Interviewer: The starting design is a nanobody against a KEOPS complex subunit from the DPANN group.

Target: MTETYTATISVKGDPEKLYECLAPEQVEYDRSSFNIKKIKDGLEFEITSKDATALRATLNAISQSLIIFEKAAKPERKTK

Nanobody: EVQLVESGGGLVQPGGSLRLSCAASGFTIRDYTIAWFRQAPGKEREGVSGIAVRFGRPYYADSVKGRFTISSDNAKNTVYLQMNSLRPEDTAVYYCARSEDYHFGPLREGDFDYWGKGTLVTVSS

Co-folded model of the target and the binder:
């Protein structure tokens, strides 16, 4: 029996700004796939992985992109 | 209205090349995943190659890696499939398809909502 691990991540935010922070090339596709769906107030990531190690790697890659998004959402400090 | 129109199919000898085009209208390809599927006589339709156009990240089935190249041209709203080193087993009707989600990895027929009518590719001596 082939095991399949799934996860869903929902993120509130401007989809266009979220897209700018994504780095899909960091995901290894031979053991995982994912899709990105627009939802009312943001994005939903739907992940399918062949094993738990692949799931963890994919979740880590998405989480790194979300850290970038979180930093980009902070106001820049004025220098004047 | 959403339309996908394939072109570029034909008869070619083994080892030859063809370039398929998928011209889109009624939507902007940048916001979607565009993919090529193919169906040989008597077989199920299978995913060949796809691209989440905004990200420029292509996917290739193992059977075509190194031989086929997918690309997009946002100005022409068109996706291309360059097919090199063609083999008789590449003979099929090739379909262009669209998904409203960005897909990264293997292609599943059920994830695609609009389909072209297909273009026939025949690889024969």
């Amino acid at each position: 029996m082939t095991e399949t691990y799934t996860a869903t991540i929902s993120v509130k935010g401007d989809p266009e700004k979220l897209y700018e922070c994504l780095a899909p090339e960091q995901v290894e596709y031979d053991r995982s796939s994912f899709n990105i769906k627009k939802i009312k107030d943001g994005l939903e990531f739907e992940i399918t992985s062949k094993d738990a190690t692949a799931l963890r790697a994919t979740l880590n890659a998405i989480s790194q992109s979300l850290i970038i998004f979180e930093k980009a959402a902070k106001p820049e400090r004025k220098t004047k | 209205e959403v339309q996908l129109v394939e072109s570029g199919g034909g008869l070619v000898q083994p080892g030859g090349s063809l370039r398929l085009s998928c011209a889109a209208s009624g939507f902007t390809i940048r916001d979607y995943t565009i993919a090529w599927f193919r169906q040989a006589p008597g077989k199920e339709r299978e995913g060949v190659s796809g691209i989440a156009v905004r990200f420029g990240r292509p996917y290739y089935a193992d059977s075509v890696k190194g031989r086929f190249t997918i690309s997009s041209d946002n100005a022409k709203n068109t996706v291309y499939l360059q097919m090199n080193s063609l083999r008789p087993e590449d003979t099929a009707v090739y379909y262009c398809a669209r998904s409203e989600d960005y897909h990264f990895g293997p292609l599943r027929e059920g994830d695609f909502d609009y389909w072209g009518k297909g273009t026939l590719v025949t690889v024969s001596s």

How does it sit?

Designer: With each chain numbered sequentially, the binder's CDR2 loop sets Arg54, Phe55 and Arg57 against a largely helical target patch running from Glu16 to Tyr29. In CDR3, Tyr102 and Phe104 form backbone hydrogen bonds with a target strand, at Ile36 and Phe34. These structures, and the direction of every binding change, are computed predictions that no measurement confirms.

Interviewer: What about asparagine in place of His103, with methionine in place of Phe104?

Designer: His103 rests on target Asn35, and Phe104 lies among target Pro24, Tyr29, Phe34 and Ile36. The mutant ranks far worse than the starting baseline and has no reliable pose. Losing the phenyl ring may matter, but the two mutations cannot be separated.

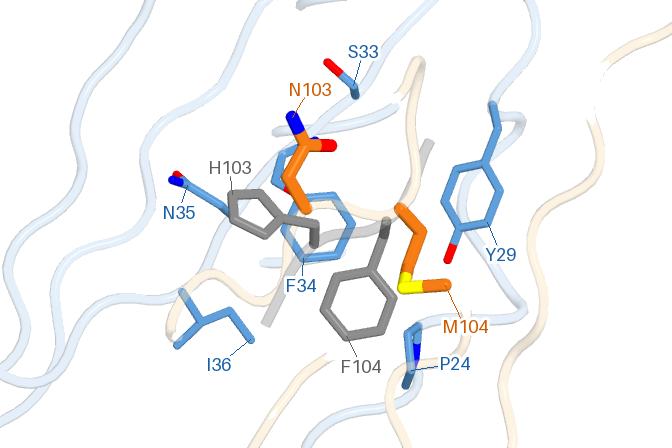
Methionine at 104 and asparagine at 103 (orange, old side chains gray) are overlaid on the earlier pose beside target Tyr29, Phe34 and Asn35 (blue). Here and below, any dashes link polar atoms that lie close in one sampled model; the text follows the consensus of the predictions, so the two can differ.

Interviewer: And phenylalanine in place of Arg54?

Designer: Arg54 forms a salt bridge with target Glu16 and leans on Tyr19. The mutation is computed to be strongly unfavorable, leaving the placement uncertain. A ring could still meet tyrosine but cannot pair with glutamate, so the charge probably matters.

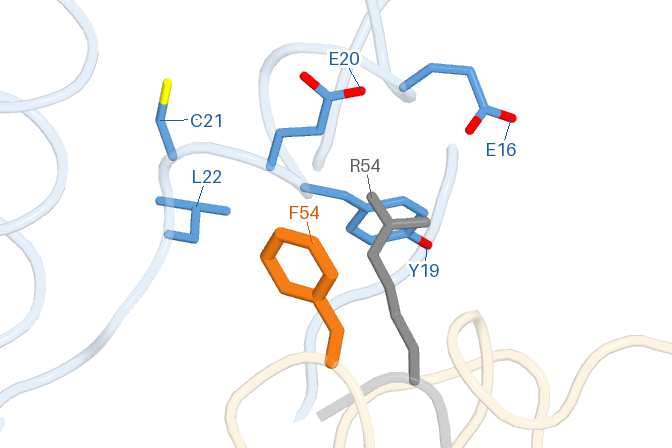
Phenylalanine at 54 is shown with target Glu16 and Tyr19.

Interviewer: Tryptophan in place of Asp101, plus proline in place of Phe104?

Designer: Asp101 touches target Lys37, while Phe104 pairs with the backbone of target Phe34. This ranks far worse, with no dependable pose. Proline has no amide hydrogen and may break the strand pairing, though tryptophan's bulk could contribute.

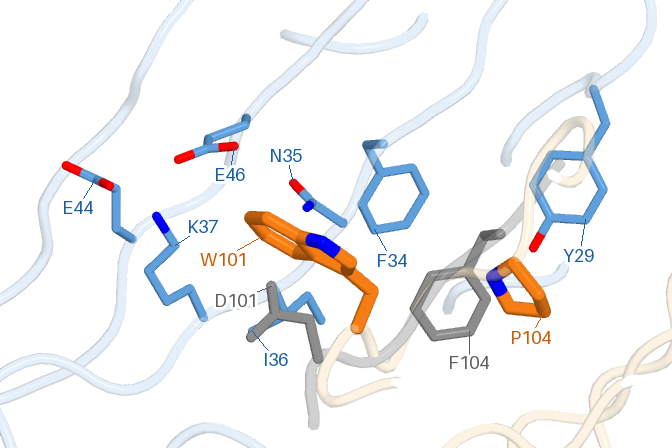
Proline at 104 and tryptophan at 101 are overlaid on the earlier pose near target Phe34 and Lys37.

Interviewer: How about valine in place of Arg54 and isoleucine in place of Phe104?

Designer: The arginine engages target Glu16, and the phenylalanine spans target Pro24 and the strand. Together the mutations are computed to be very unfavorable. No clear pose emerges, plausibly because these branched side chains supply neither the charge nor the ring.

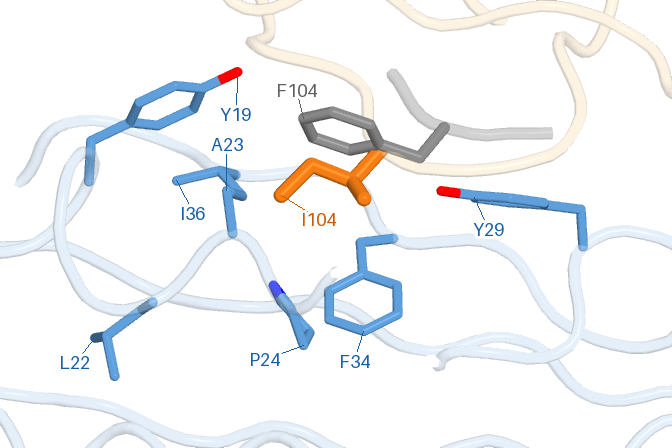
Isoleucine at 104 appears with target Pro24, Tyr29, Phe34 and Ile36.

Interviewer: Isoleucine in place of Phe55?

Designer: Phe55 covers target Tyr19, Leu22 and Pro24. The mutant ranks far worse and cannot be placed confidently. Hydrophobicity alone seems insufficient here, and the patch may prefer a flat aromatic face.

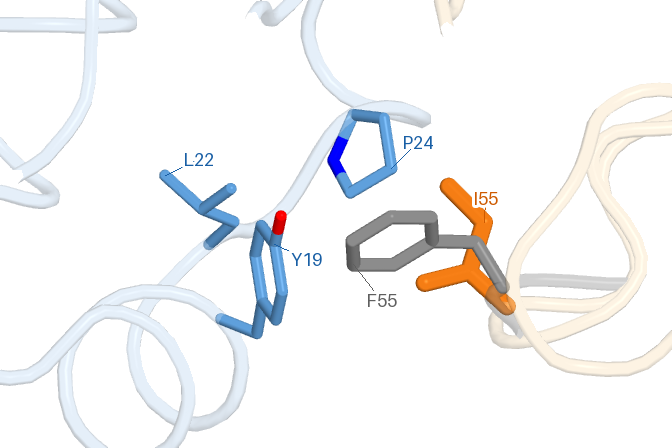
Isoleucine at 55 is overlaid on the earlier pose by target Tyr19, Leu22 and Pro24.

Interviewer: What of leucine in place of both Phe104 and Gly105?

Designer: Phe104 nestles against target Tyr29 and Phe34, while Gly105 only grazes target Ser33. The pair is computed to be strongly unfavorable, and the pose is unresolved. Lost ring packing or crowding at 105 could be responsible.

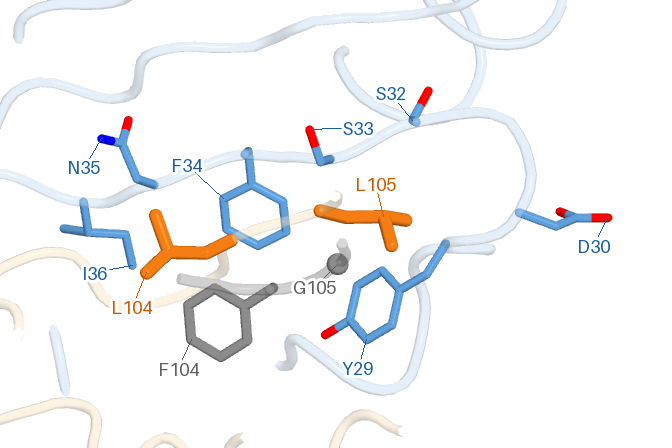
Leucines at 104 and 105 are overlaid on the earlier pose near target Tyr29, Ser33 and Phe34.

Interviewer: Phenylalanine in place of Arg57?

Designer: Arg57 hydrogen-bonds to the backbone of target Pro24 and lies along Glu25 and Tyr29. This mutant ranks better and becomes the baseline. Phe57 packs against all of those residues, while the binder's Phe55 loses touch with Pro24. A ring against proline and tyrosine apparently outweighs the lost hydrogen bond.

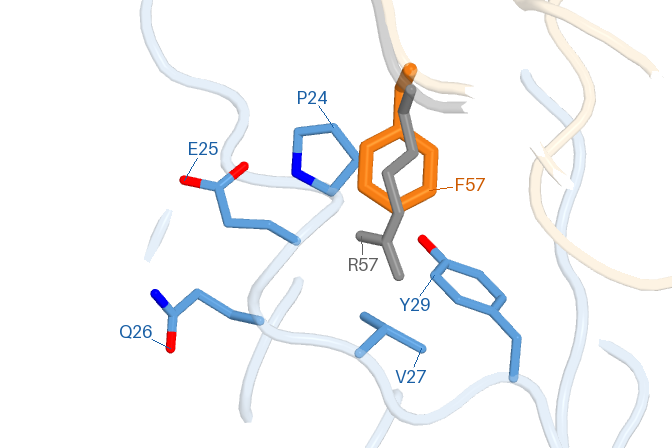
Phenylalanine at 57 is shown with target Pro24, Glu25 and Tyr29.

Interviewer: And tryptophan in place of Phe55?

Designer: Phe55 now touches target Tyr19 and Leu22. The mutation is computed to be unfavorable. Trp55 keeps both and reaches target Pro24, and the binder's Tyr102 gains packing against target Ile36, so the contacts do not explain the decline.

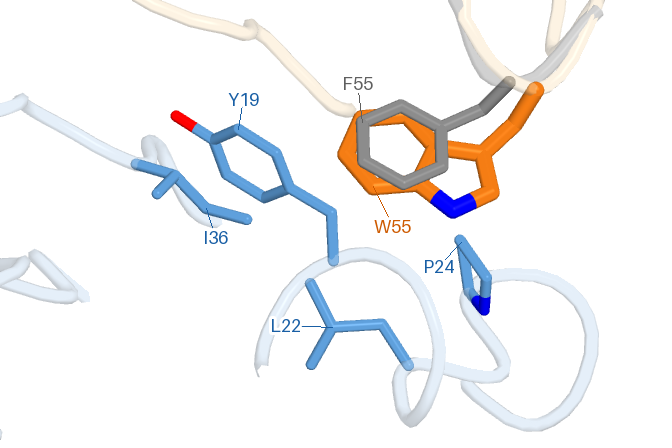
Tryptophan at 55 appears with target Tyr19, Leu22 and Pro24.

Interviewer: Valine in place of Phe104, with leucine in place of Gly105?

Designer: Phe104 still sits between target Pro24 and the strand, and Gly105 brushes target Tyr29, Ser32 and Ser33. The result ranks far worse, without a trustworthy pose. Valine may underfill one space while leucine overfills the next.

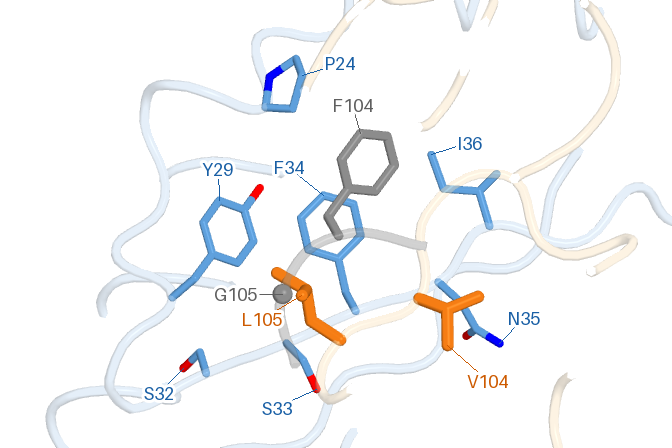
Valine at 104 and leucine at 105 are overlaid on the earlier pose by target Tyr29, Ser33 and Phe34.

Interviewer: What about glutamate in place of His103 and tyrosine in place of Phe104?

Designer: His103 contacts target Asn35, next to the hydrophobic cluster around the binder's Phe104. This combination is computed to be very unfavorable, and its placement is unclear. Keeping a ring is not enough: the added hydroxyl, the new negative charge or both may be poorly tolerated.

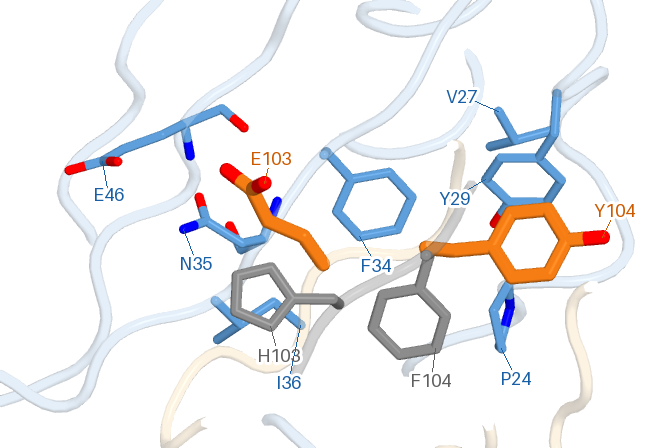
Tyrosine at 104 and glutamate at 103 are overlaid on the earlier pose near target Tyr29, Phe34 and Asn35.

Interviewer: Arginine in place of Phe57, plus proline in place of His103?

Designer: Phe57 lies on target Pro24, Glu25 and Tyr29, and His103 on target Asn35. The mutant ranks far worse and lacks a reliable pose. Since it amounts to the starting design plus Pro103, proline is the likely reason the pose is lost, perhaps by distorting the strand-pairing segment.

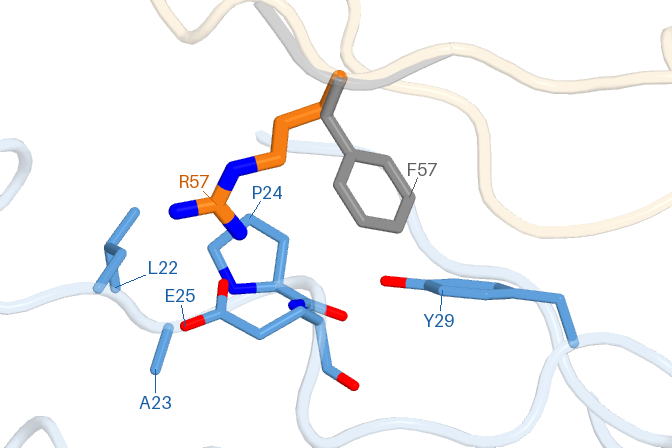
Arginine at 57 is overlaid on the earlier pose beside target Pro24, Glu25 and Tyr29.

Interviewer: Tryptophan in place of Arg108?

Designer: Arg108 hydrogen-bonds to target Thr48. The change ranks worse. Trp108 finds no lasting contact, and the binder's His103 loses its packing against target Asn35, suggesting that a long polar side chain suits this edge better.

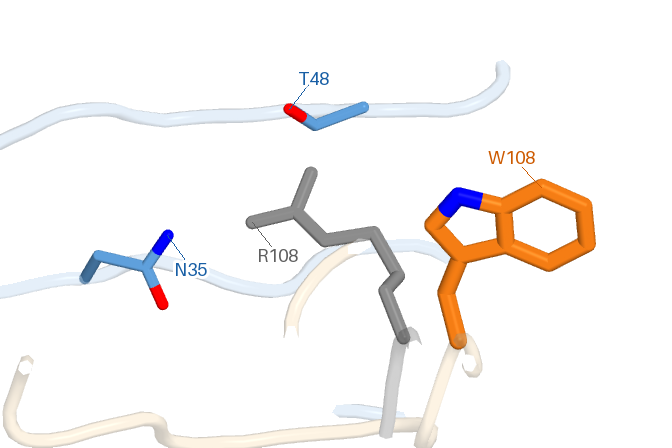
Tryptophan at 108 is shown with target Asn35 and Thr48.

Interviewer: How about glutamine in place of Gly105?

Designer: Gly105 only skims target Tyr29, Ser32 and Ser33. This single mutation is computed to be strongly unfavorable, with no convincing pose. There may be no room for a side chain, or the loop may need backbone angles that glycine adopts most easily.

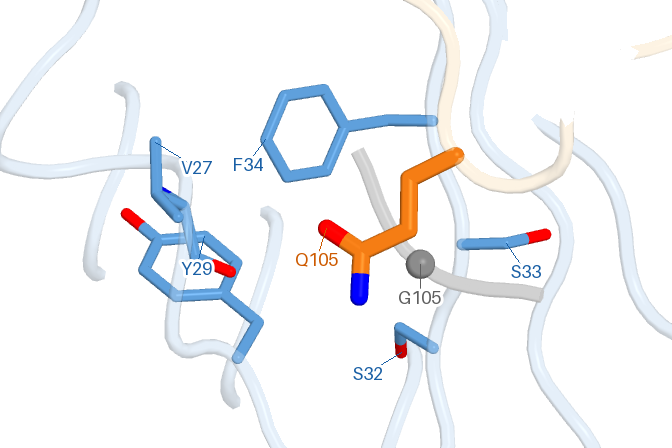
Glutamine at 105 appears with target Tyr29, Ser32 and Ser33.

Interviewer: Serine in place of Gly105, with asparagine in place of Arg108?

Designer: Gly105 lies lightly against target Ser32 and Ser33, and Arg108 bonds to target Thr48. The mutant ranks far worse, its position undetermined. Even serine may be too much at 105, although losing the arginine could share the blame.

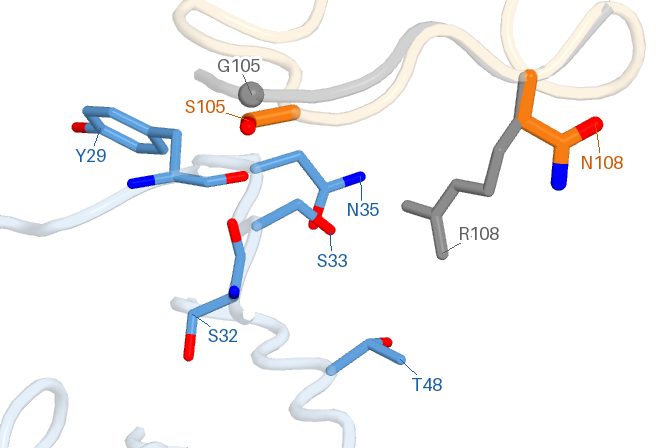
Serine at 105 and asparagine at 108 are overlaid on the earlier pose near target Ser33, Asn35 and Thr48.

Interviewer: And serine in place of Asp101?

Designer: In this baseline Asp101 hydrogen-bonds to target Asn35 and touches Ile36 and Lys37. The mutation is computed to be roughly neutral and is not kept. Ser101 bonds to the Ile36 backbone and still meets Lys37, while the binder's Asp111 picks up Asn35. The exchanges seem to balance.

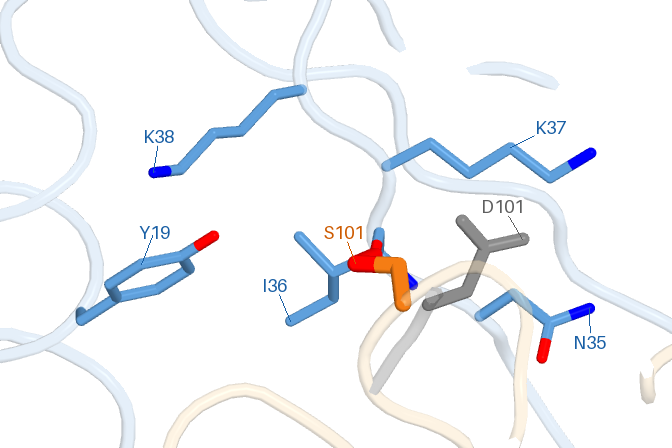
Serine at 101 is shown with target Asn35, Ile36 and Lys37.

Interviewer: Phenylalanine in place of Tyr102, plus asparagine in place of Pro106?

Designer: Tyr102 rests on target Tyr19 and pairs with the Ile36 backbone, while Pro106 makes glancing contact with target Tyr29, Ser32 and Ser33. The pair is computed to be favorable, and both join the baseline. Phe102 preserves the tyrosine's contacts, and Asn106 meets Ser33 and hydrogen-bonds to target Asn35. Elsewhere, binder Arg108 gains a salt bridge with target Glu46 and binder Asp111 bonds to Asn35, though binder Asp31 nears the like-charged target Glu16. The added polar contacts may explain the gain, but neither mutation is isolated.

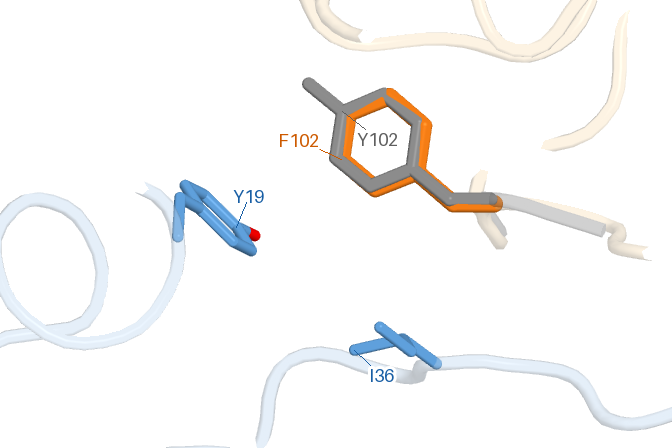
Phenylalanine at 102 appears with target Tyr19 and Ile36.

Interviewer: What of tryptophan in place of Phe55, with tyrosine in place of Phe112?

Designer: Here Phe55 touches target Tyr19, Leu22 and Pro24, and Phe112 has no persistent target contact. The mutant ranks better, so both are kept. Trp55 covers the same patch, and Tyr112 likewise makes no lasting contact. Binder His103 gains a hydrogen bond to target Asn35, while the Arg108 salt bridge and the Asp111 bond disappear. Since Trp55 alone ranks worse on the earlier baseline, the gain may depend on Tyr112 or on the changes at 102 and 106. The contacts do not settle which.

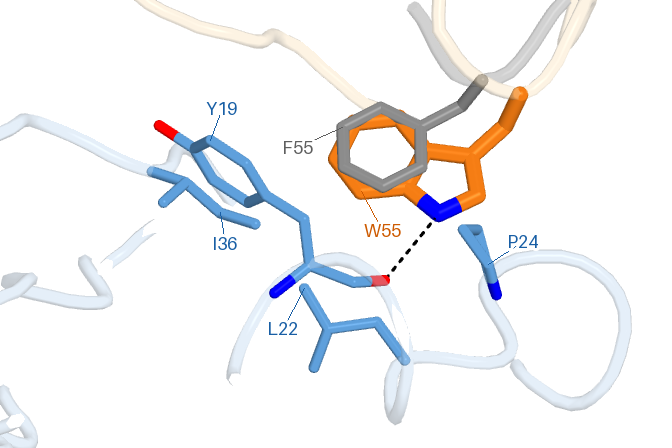
Tryptophan at 55 is shown with target Tyr19, Leu22, Pro24 and Ile36.

Interviewer: Which design is best overall?

Designer: That one, carrying Trp55, Phe57, Phe102, Asn106 and Tyr112. It ranks far better than the start and has a confidently predicted interface.

Its sequence is: EVQLVESGGGLVQPGGSLRLSCAASGFTIRDYTIAWFRQAPGKEREGVSGIAVRWGFPYYADSVKGRFTISSDNAKNTVYLQMNSLRPEDTAVYYCARSEDFHFGNLREGDYDYWGKGTLVTVSS

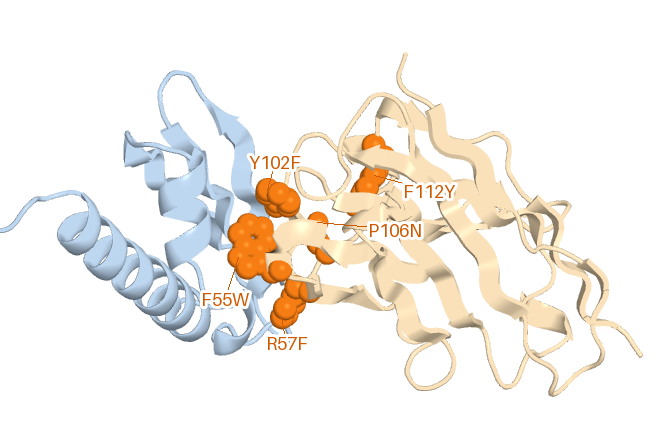
The whole final complex shows the target in pale blue, the binder in pale orange and the side chains that differ from the start as orange spheres.

Interviewer: So what does this target want from a binder?

Designer: On the helical patch, the predictions favor arginine at 54 opposite target Glu16, with aromatic rings at 55 and 57 covering target Tyr19, Leu22, Pro24 and Tyr29. Along the strand, they favor aromatic residues at 102 and 104 whose backbones pair with target Ile36 and Phe34, and polar partners for target Asn35, such as His103 and Asn106. Phenylalanine is the safest choice at 104, though every replacement comes with a second mutation. Position 101 accepts serine as readily as aspartate. The predictions argue against replacing Gly105, putting proline in the pairing segment, trading the ring at 55 for isoleucine, or swapping Arg54 or Arg108 for an aromatic residue.